Mutating a nanobody against a MarR family regulator

The target was a MarR family EPS-associated transcriptional regulator from Burkholderiales, possibly a single domain of it. Its binding site spanned helices, strands and a loop, mixing hydrophobic side chains with polar and charged ones.

Target sequence: MATEDTDSARALEALRLLAARPEVSQRELSRALGLSLGKTHYVLHALLDRGLVKVRNFKRSDRKMAYAYVLTPAGLRQKLRLTRAFLSRKEAEYQVLRNTIAMLRNELDAPRQ

Starting nanobody: QVQLVESVGGLVQPGDSLRLSCAASGPFSRIFSMAWFRQVPGKEREFVSHIFIGDNTGYADSVEGRFTISRDSAKRTVYLQMNTLAPEDTAAYYCAAAVLLDRVVSEPESYDSWGQGTLVTVSS

Folding the sequences together gives this model.
Amino acid sequence: MATEDTDSARALEALRLLAARPEVSQRELSRALGLSLGKTHYVLHALLDRGLVKVRNFKRSDRKMAYAYVLTPAGLRQKLRLTRAFLSRKEAEYQVLRNTIAMLRNELDAPRQ
Amino acid sequence: QVQLVESVGGLVQPGDSLRLSCAASGPFSRIFSMAWFRQVPGKEREFVSHIFIGDNTGYADSVEGRFTISRDSAKRTVYLQMNTLAPEDTAAYYCAAAVLLDRVVSEPESYDSWGQGTLVTVSS
């Protein structure tokens, strides 16, 4: 089973993409996520099954029926929750990186031959 | 491979109702959309209705208001309730499923699994 962090990262990216581009095809979503079609299918089905995303029909100008994605209120809440968690982790990583850079600079500036 | 088995159709009178069912087997939990198409001999398959995994539905203009697509709670069987049948509804009805669906729902080429078809005849 995929880890919770891996599933959470994929879910957040998918929710962000669907919110930004509701008329994206599954193939376009696969390319944007950098996932295989099979993995993209898995992620999308999980979002739909959990009620985080729903599908809406519309008629195209050529009268063919098409579909678009809409985030549900639960989906918007989940996107927010995951965004906060991701931001918190990235801020922590930034602090670690900042400290590491400071240490390396001090080593280079140390007065020795 | 998803496999689809349609119910037996029938011969009915104008104004009658008929319910078709389509049972999916195999990896049906991976199905994104299921649909009904119909075909009169010598013509192309015509879109009738579809249902997405999230239960959103759509209908061709010719059947909207008369036909209803639904799914059972186990999500293995899709139904087409056909009310107020008319002779122009006479056709072979096909169930279809898509694991990977293009953005166009109403085209037969968008579906990768098909039932064998079932005949519905509405007498004139």

Numbering runs sequentially along each chain, without an antibody scheme. All structures were computed, and outcomes reflect predictions rather than measured affinities. Mutations always refer to the binder, and each design was made from and compared with the running best, initially the starting nanobody.

The first design combined p.Ser33Asn in CDR1 with p.Leu100Arg in CDR3. Ser33 had no stable contact, while Leu100 lay against target Leu37. Predicted binding was essentially unchanged, and the pair was set aside. Asn33 remained uninvolved, and Arg100 only grazed target Gln26 and His41, suggesting that the Leu37 contact was dispensable.

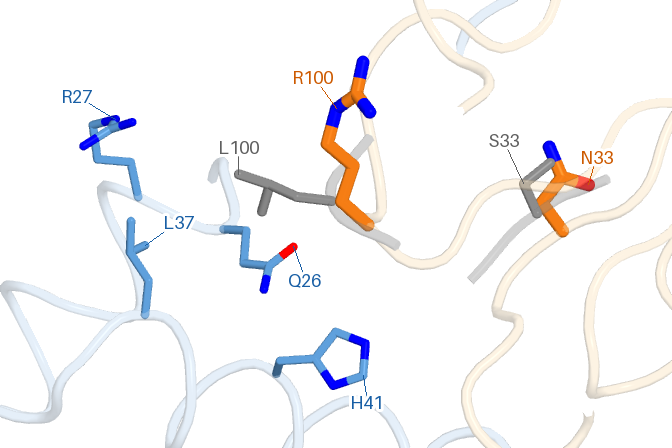
Mutations p.Leu100Arg and p.Ser33Asn, with old side chains in gray, new ones in orange, and target Gln26, Arg27, Leu37 and His41 in blue. Throughout, dashed lines are the polar contacts of just the one model drawn; the text follows the consensus of the predictions, so the two can differ.

In CDR3, p.Asp102Phe and p.Val104Glu replaced residues that brushed target Tyr67 and rested on target Lys64, respectively. The calculation strongly disfavored this design. No reliable pose emerged, so the contacts could not show which mutation was responsible.

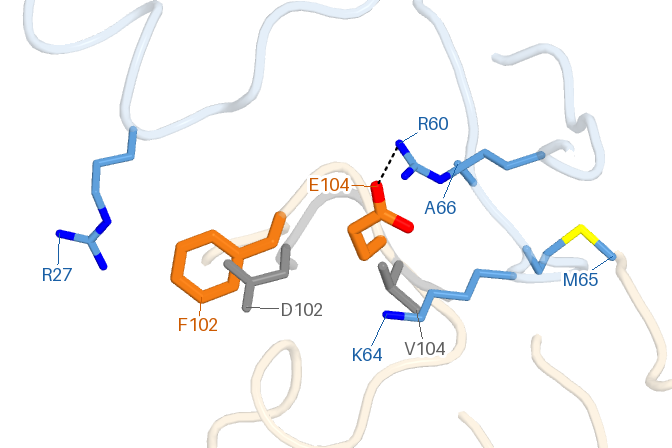
Mutations p.Val104Glu and p.Asp102Phe with target Arg27, Arg60 and Lys64.

Next, p.Ser33Asn returned with p.Glu107Ser, which replaced a CDR3 glutamate lying against target Lys64. Predicted binding was stronger, and this became the running best. Asn33 still made no lasting contact and Ser107 scarcely reached Lys64, but binder Leu101 gained a backbone-to-backbone hydrogen bond with target Gln26. The loop may have settled more favorably, though neither mutation could be credited alone.

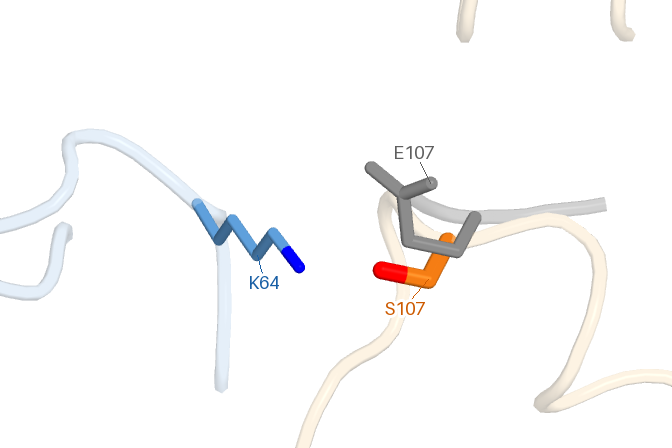
Mutation p.Glu107Ser with target Lys64.

Both p.Ser29Thr and p.Phe32Val fell in CDR1. Ser29 had a backbone hydrogen bond to target His45, and Phe32 nestled among target His41, Leu44, His45 and Leu48. Predicted binding was much weaker. Thr29 lost the bond, and Val32 only skimmed His41. Valine was probably too small to cover this helical patch, although both mutations may have contributed.

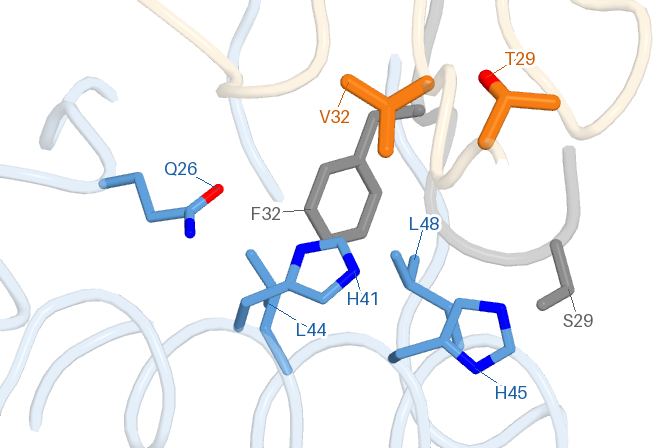
Mutations p.Phe32Val and p.Ser29Thr with target His41, Leu44, His45 and Leu48.

Mutation p.Leu101Ile altered a CDR3 residue that leaned on target Tyr67 and hydrogen-bonded through its backbone to target Gln26. It was predicted to weaken binding. Ile101 still met Tyr67 and formed a backbone hydrogen bond there, but lost Gln26. Branching closer to the main chain may have shifted the loop.

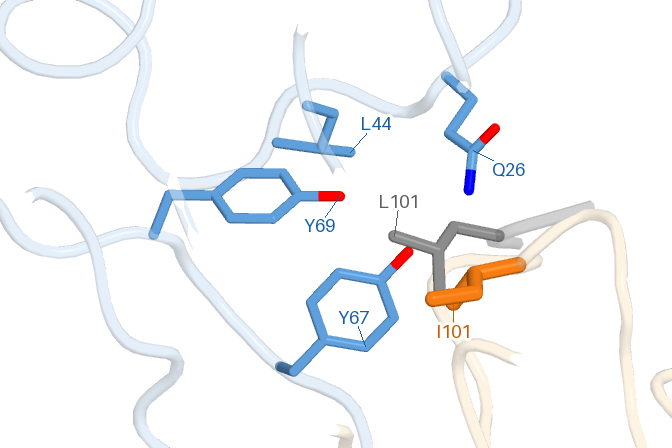
Mutation p.Leu101Ile with target Gln26, Leu44, Tyr67 and Tyr69.

Another design paired p.Phe32Ser, on the helical patch, with p.Phe52Ile in CDR2, where the ring touched target Leu48, Val55 and Tyr67. The predicted effect was negative. Ser32 hydrogen-bonded to target Gln26, His41 and His45, while Ile52 kept Val55 and Tyr67 but lost Leu48. The polar bonds apparently could not replace the surface buried by the rings.

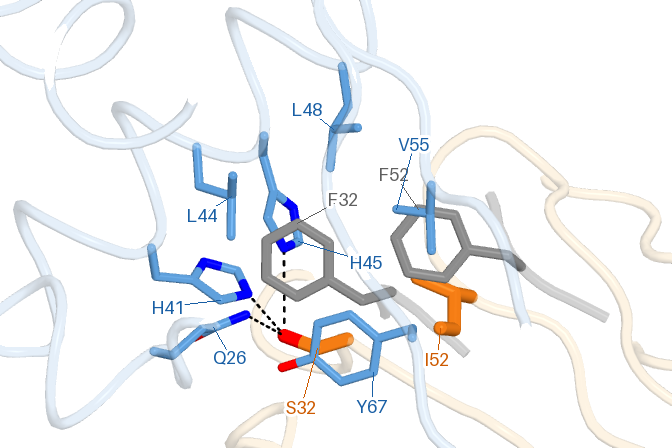
Mutations p.Phe32Ser and p.Phe52Ile with target His41, His45, Leu48, Val55 and Tyr67.

Mutations p.Thr57Ser and p.Leu100Pro came together. Binder Thr57, in CDR2, had a backbone hydrogen bond to target Asn57, and Leu100 now rested on target Gln26 and Arg27. The pair was predicted to diminish binding. Ser57 kept its bond, but Pro100 retained only Arg27, and binder Leu101 lost its backbone pairing with Gln26. Proline's rigid backbone was the likelier cause.

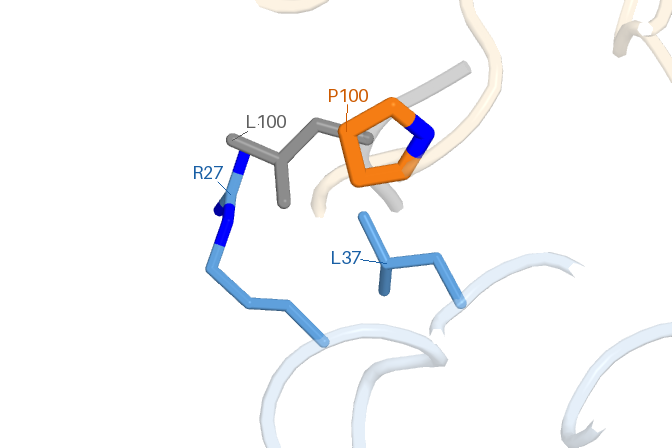
Mutation p.Leu100Pro with target Arg27 and Leu37, the old binder laid onto the new pose.

With p.Leu101Lys, the leucine linking target Gln26 and Tyr67 became a charged residue. Predicted binding weakened sharply. Lys101 made only glancing contact with Gln26 and left Tyr67. Together with the isoleucine result, this suggested that the position needed both leucine's hydrophobicity and its shape.

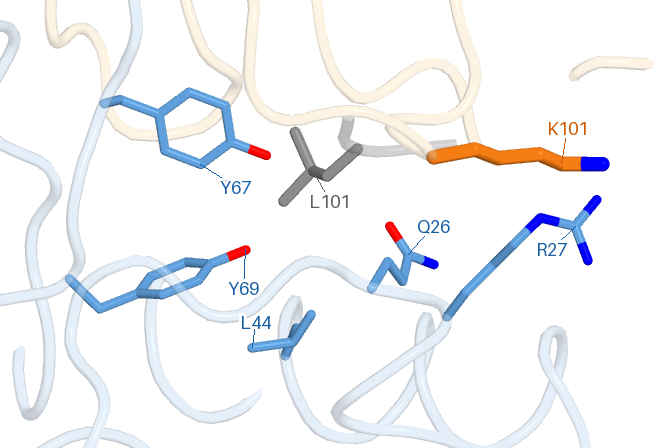
Mutation p.Leu101Lys with target Gln26, Arg27, Tyr67 and Tyr69.

Mutation p.Arg103Gly removed a CDR3 side chain that lay along target Glu23 and Ser25 and formed a salt bridge with Glu23; the residue's backbone also paired with target Tyr67. The calculation disfavored it. Gly103 merely brushed Tyr67, and several CDR1 contacts disappeared. Glycine probably left the target loop uncovered and made CDR3 more flexible.

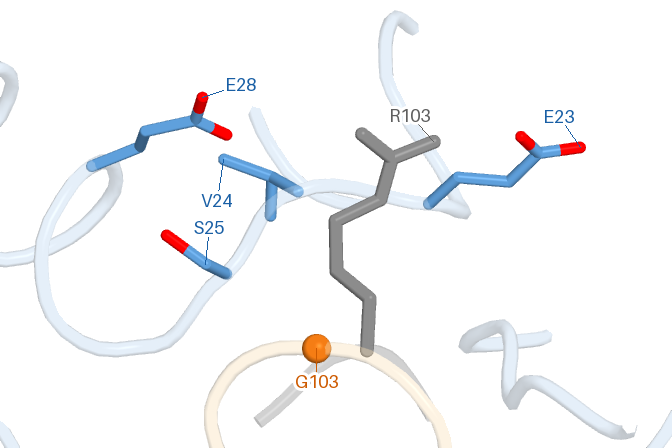
Mutation p.Arg103Gly with target Glu23, Val24, Ser25 and Glu28.

The same p.Arg103Gly was then joined by p.Val99Leu, at a CDR3 residue just within reach of target Gln26 and His41. Predicted binding was weaker. Leu99 made a backbone hydrogen bond to His41, and Gly103 one to target Tyr67, but these apparently did not compensate for the missing arginine side chain.

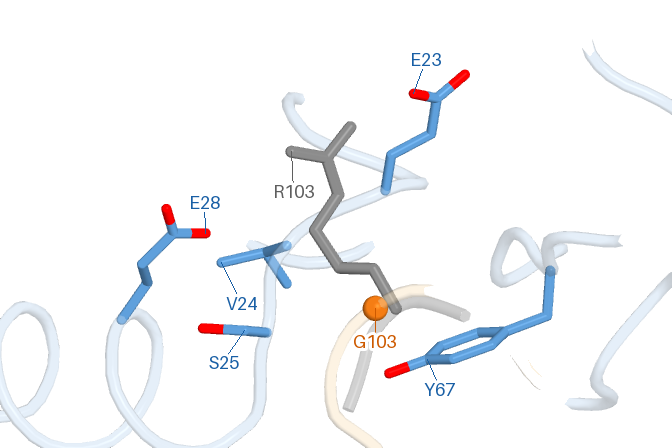
Mutation p.Arg103Gly with target Glu23, Ser25, Glu28 and Tyr67.

Farther along CDR3, p.Ser110Thr changed a residue with no persistent target contact. It was predicted to weaken binding. Thr110 also stayed clear of the target, while CDR1 lost contacts with target His41 and His45. No local contact explained this result.

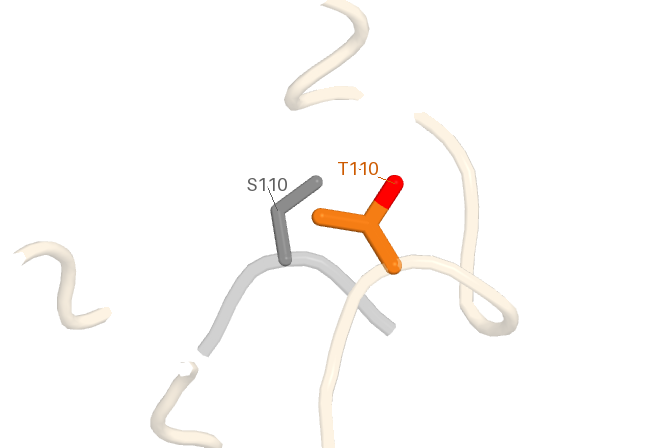
Mutation p.Ser110Thr, with no target residue close enough to be drawn.

The following design carried p.Asn56Met in CDR2 and p.Ser106Tyr in CDR3. Asn56 touched target Val55 and hydrogen-bonded to target Asn57; Ser106 sat against target Met65 and hydrogen-bonded to its backbone. The predicted effect was strongly negative. The pose was too uncertain to interpret, but either larger residue might have disrupted close polar contacts along the strands.

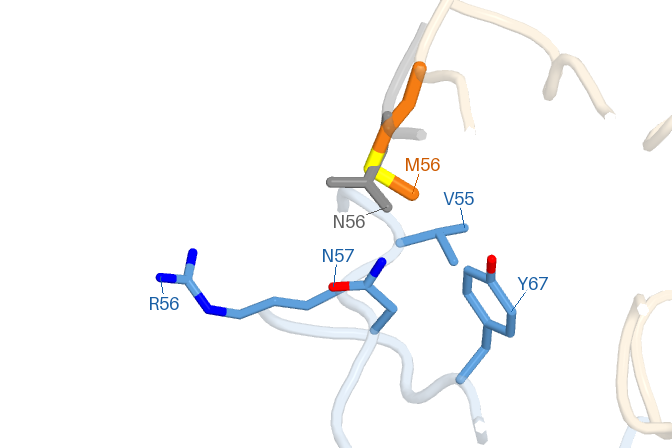
Mutation p.Asn56Met with target Val55, Arg56, Asn57 and Tyr67.

In CDR2, p.Gly54Asp added a side chain where there had been no stable contact. It was predicted to boost binding and entered the running best. Asp54 rested against target Lys54 and hydrogen-bonded to the backbone of target Val55. A short acidic group plausibly suited this exposed backbone beside a positive charge, although no salt bridge was seen.

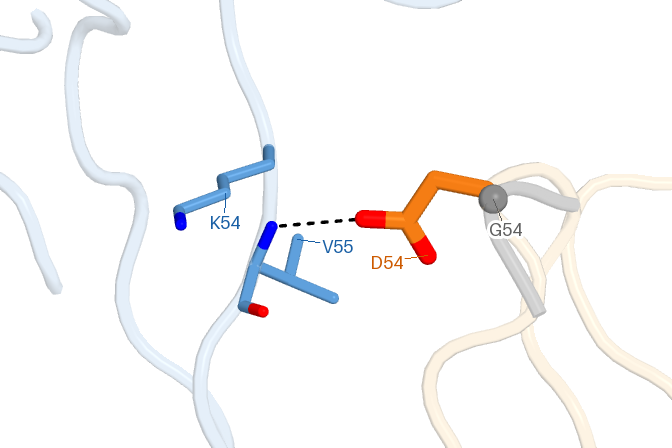
Mutation p.Gly54Asp with target Lys54 and Val55.

Mutation p.Arg103Ile replaced the arginine, which now touched target Ser25 and formed salt bridges with target Glu23 and Glu28. Predicted binding was about the same, so arginine stayed. Ile103 covered target Glu23, Val24 and Ser25 and paired its backbone with target Tyr67. Unlike glycine, isoleucine seemed able to substitute packing for charge.

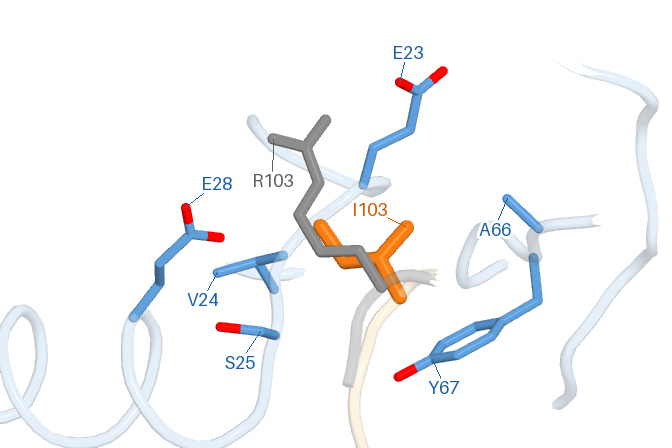
Mutation p.Arg103Ile with target Glu23, Val24, Ser25, Glu28 and Tyr67.

Mutation p.Asp102Thr was combined with p.Val104Glu. Asp102 had a backbone hydrogen bond to target Tyr67, and Val104 lay against target Arg60 and Lys64. The calculation favored this design, which became the running best. Thr102 kept the bond, Glu104 touched target Lys64 and Ala66, and binder Ser107 gained a hydrogen bond to Lys64. Moving a negative charge toward this basic region may have helped. In hindsight, Phe102 was the likelier problem in the earlier Glu104 design, though the backgrounds differed.

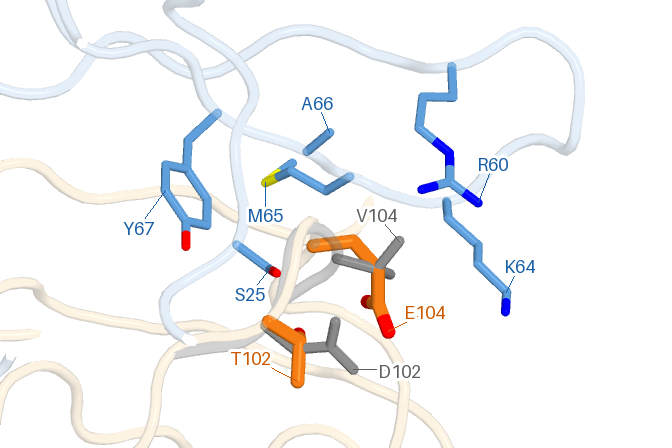
Mutations p.Val104Glu and p.Asp102Thr with target Arg60, Lys64, Ala66 and Tyr67.

Then p.Leu100Thr accompanied p.Arg103Ile. Leu100 rested on target Gln26, while Arg103 touched target Ser25 and formed a salt bridge with target Glu28. Predicted binding was far weaker. Thr100 still touched Gln26, and Ile103 made the same contacts as before, so the interface offered little explanation. Isoleucine's earlier neutrality cast suspicion on threonine, but the neighboring residues had since changed.

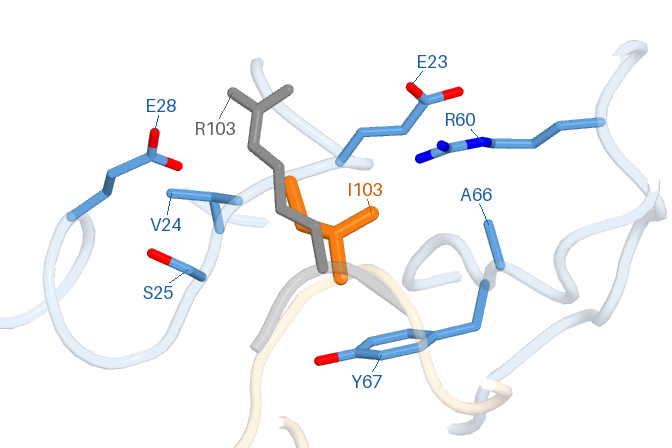
Mutation p.Arg103Ile with target Glu23, Val24, Ser25, Glu28 and Tyr67.

Mutations p.Arg30Lys and p.Phe52Tyr were made together. Arg30, in CDR1, lay on target His41 with a backbone hydrogen bond to it, and Phe52 contacted target Val55 and Tyr67. The pair was predicted to diminish binding greatly. No dependable pose was obtained, leaving the cause unresolved despite the chemical similarity of old and new residues.

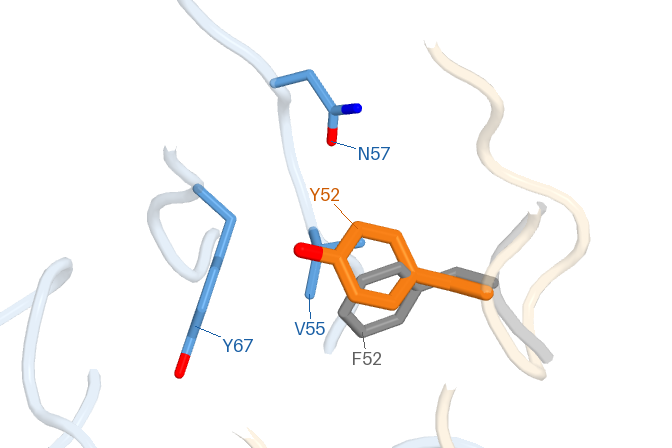
Mutation p.Phe52Tyr with target Val55, Asn57 and Tyr67.

The best design overall carried p.Ser33Asn, p.Gly54Asp, p.Asp102Thr, p.Val104Glu and p.Glu107Ser. Its modelled interface was confident, and its predicted binding was far stronger than that of the starting nanobody.

Final sequence: QVQLVESVGGLVQPGDSLRLSCAASGPFSRIFNMAWFRQVPGKEREFVSHIFIDDNTGYADSVEGRFTISRDSAKRTVYLQMNTLAPEDTAAYYCAAAVLLTREVSSPESYDSWGQGTLVTVSS

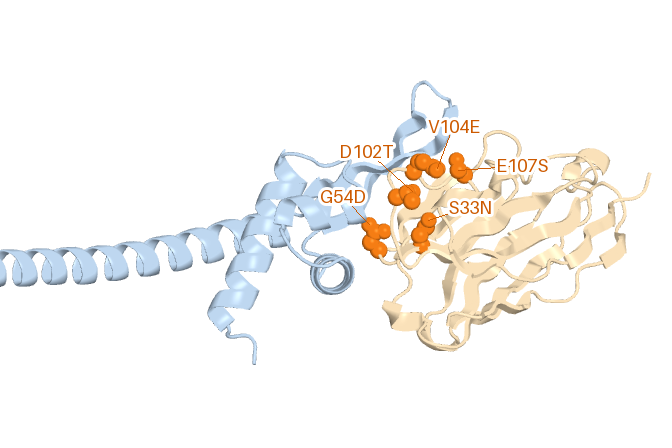
The final complex, with the target in pale blue, the binder in pale orange and side chains differing from the start as orange spheres.

The predictions favored a hydrophobic center with polar edges. Binder Phe32 covered the target helix from His41 to Leu48, Phe52 met target Val55 and Tyr67, and Leu101 held its backbone against target Gln26. Binder Val105 and Ser106, both retained throughout, paired with the backbone of target Met65. At the edges, the calculation favored aspartate at binder position 54 beside target Lys54 and, within combined mutations, Thr102, Glu104 and Ser107 along the target stretch from Lys64 to Tyr67. Binder position 103 appeared to need a substantial side chain against the target loop, though not necessarily a charged one.

The predictions argued against isoleucine or lysine at binder position 101, glycine at 103 and threonine at 110. Less certainly, because these came in pairs, they disfavored replacing either Phe32 or Phe52, proline or threonine at 100, lysine at 30, and bulky residues at 56, 102 or 106.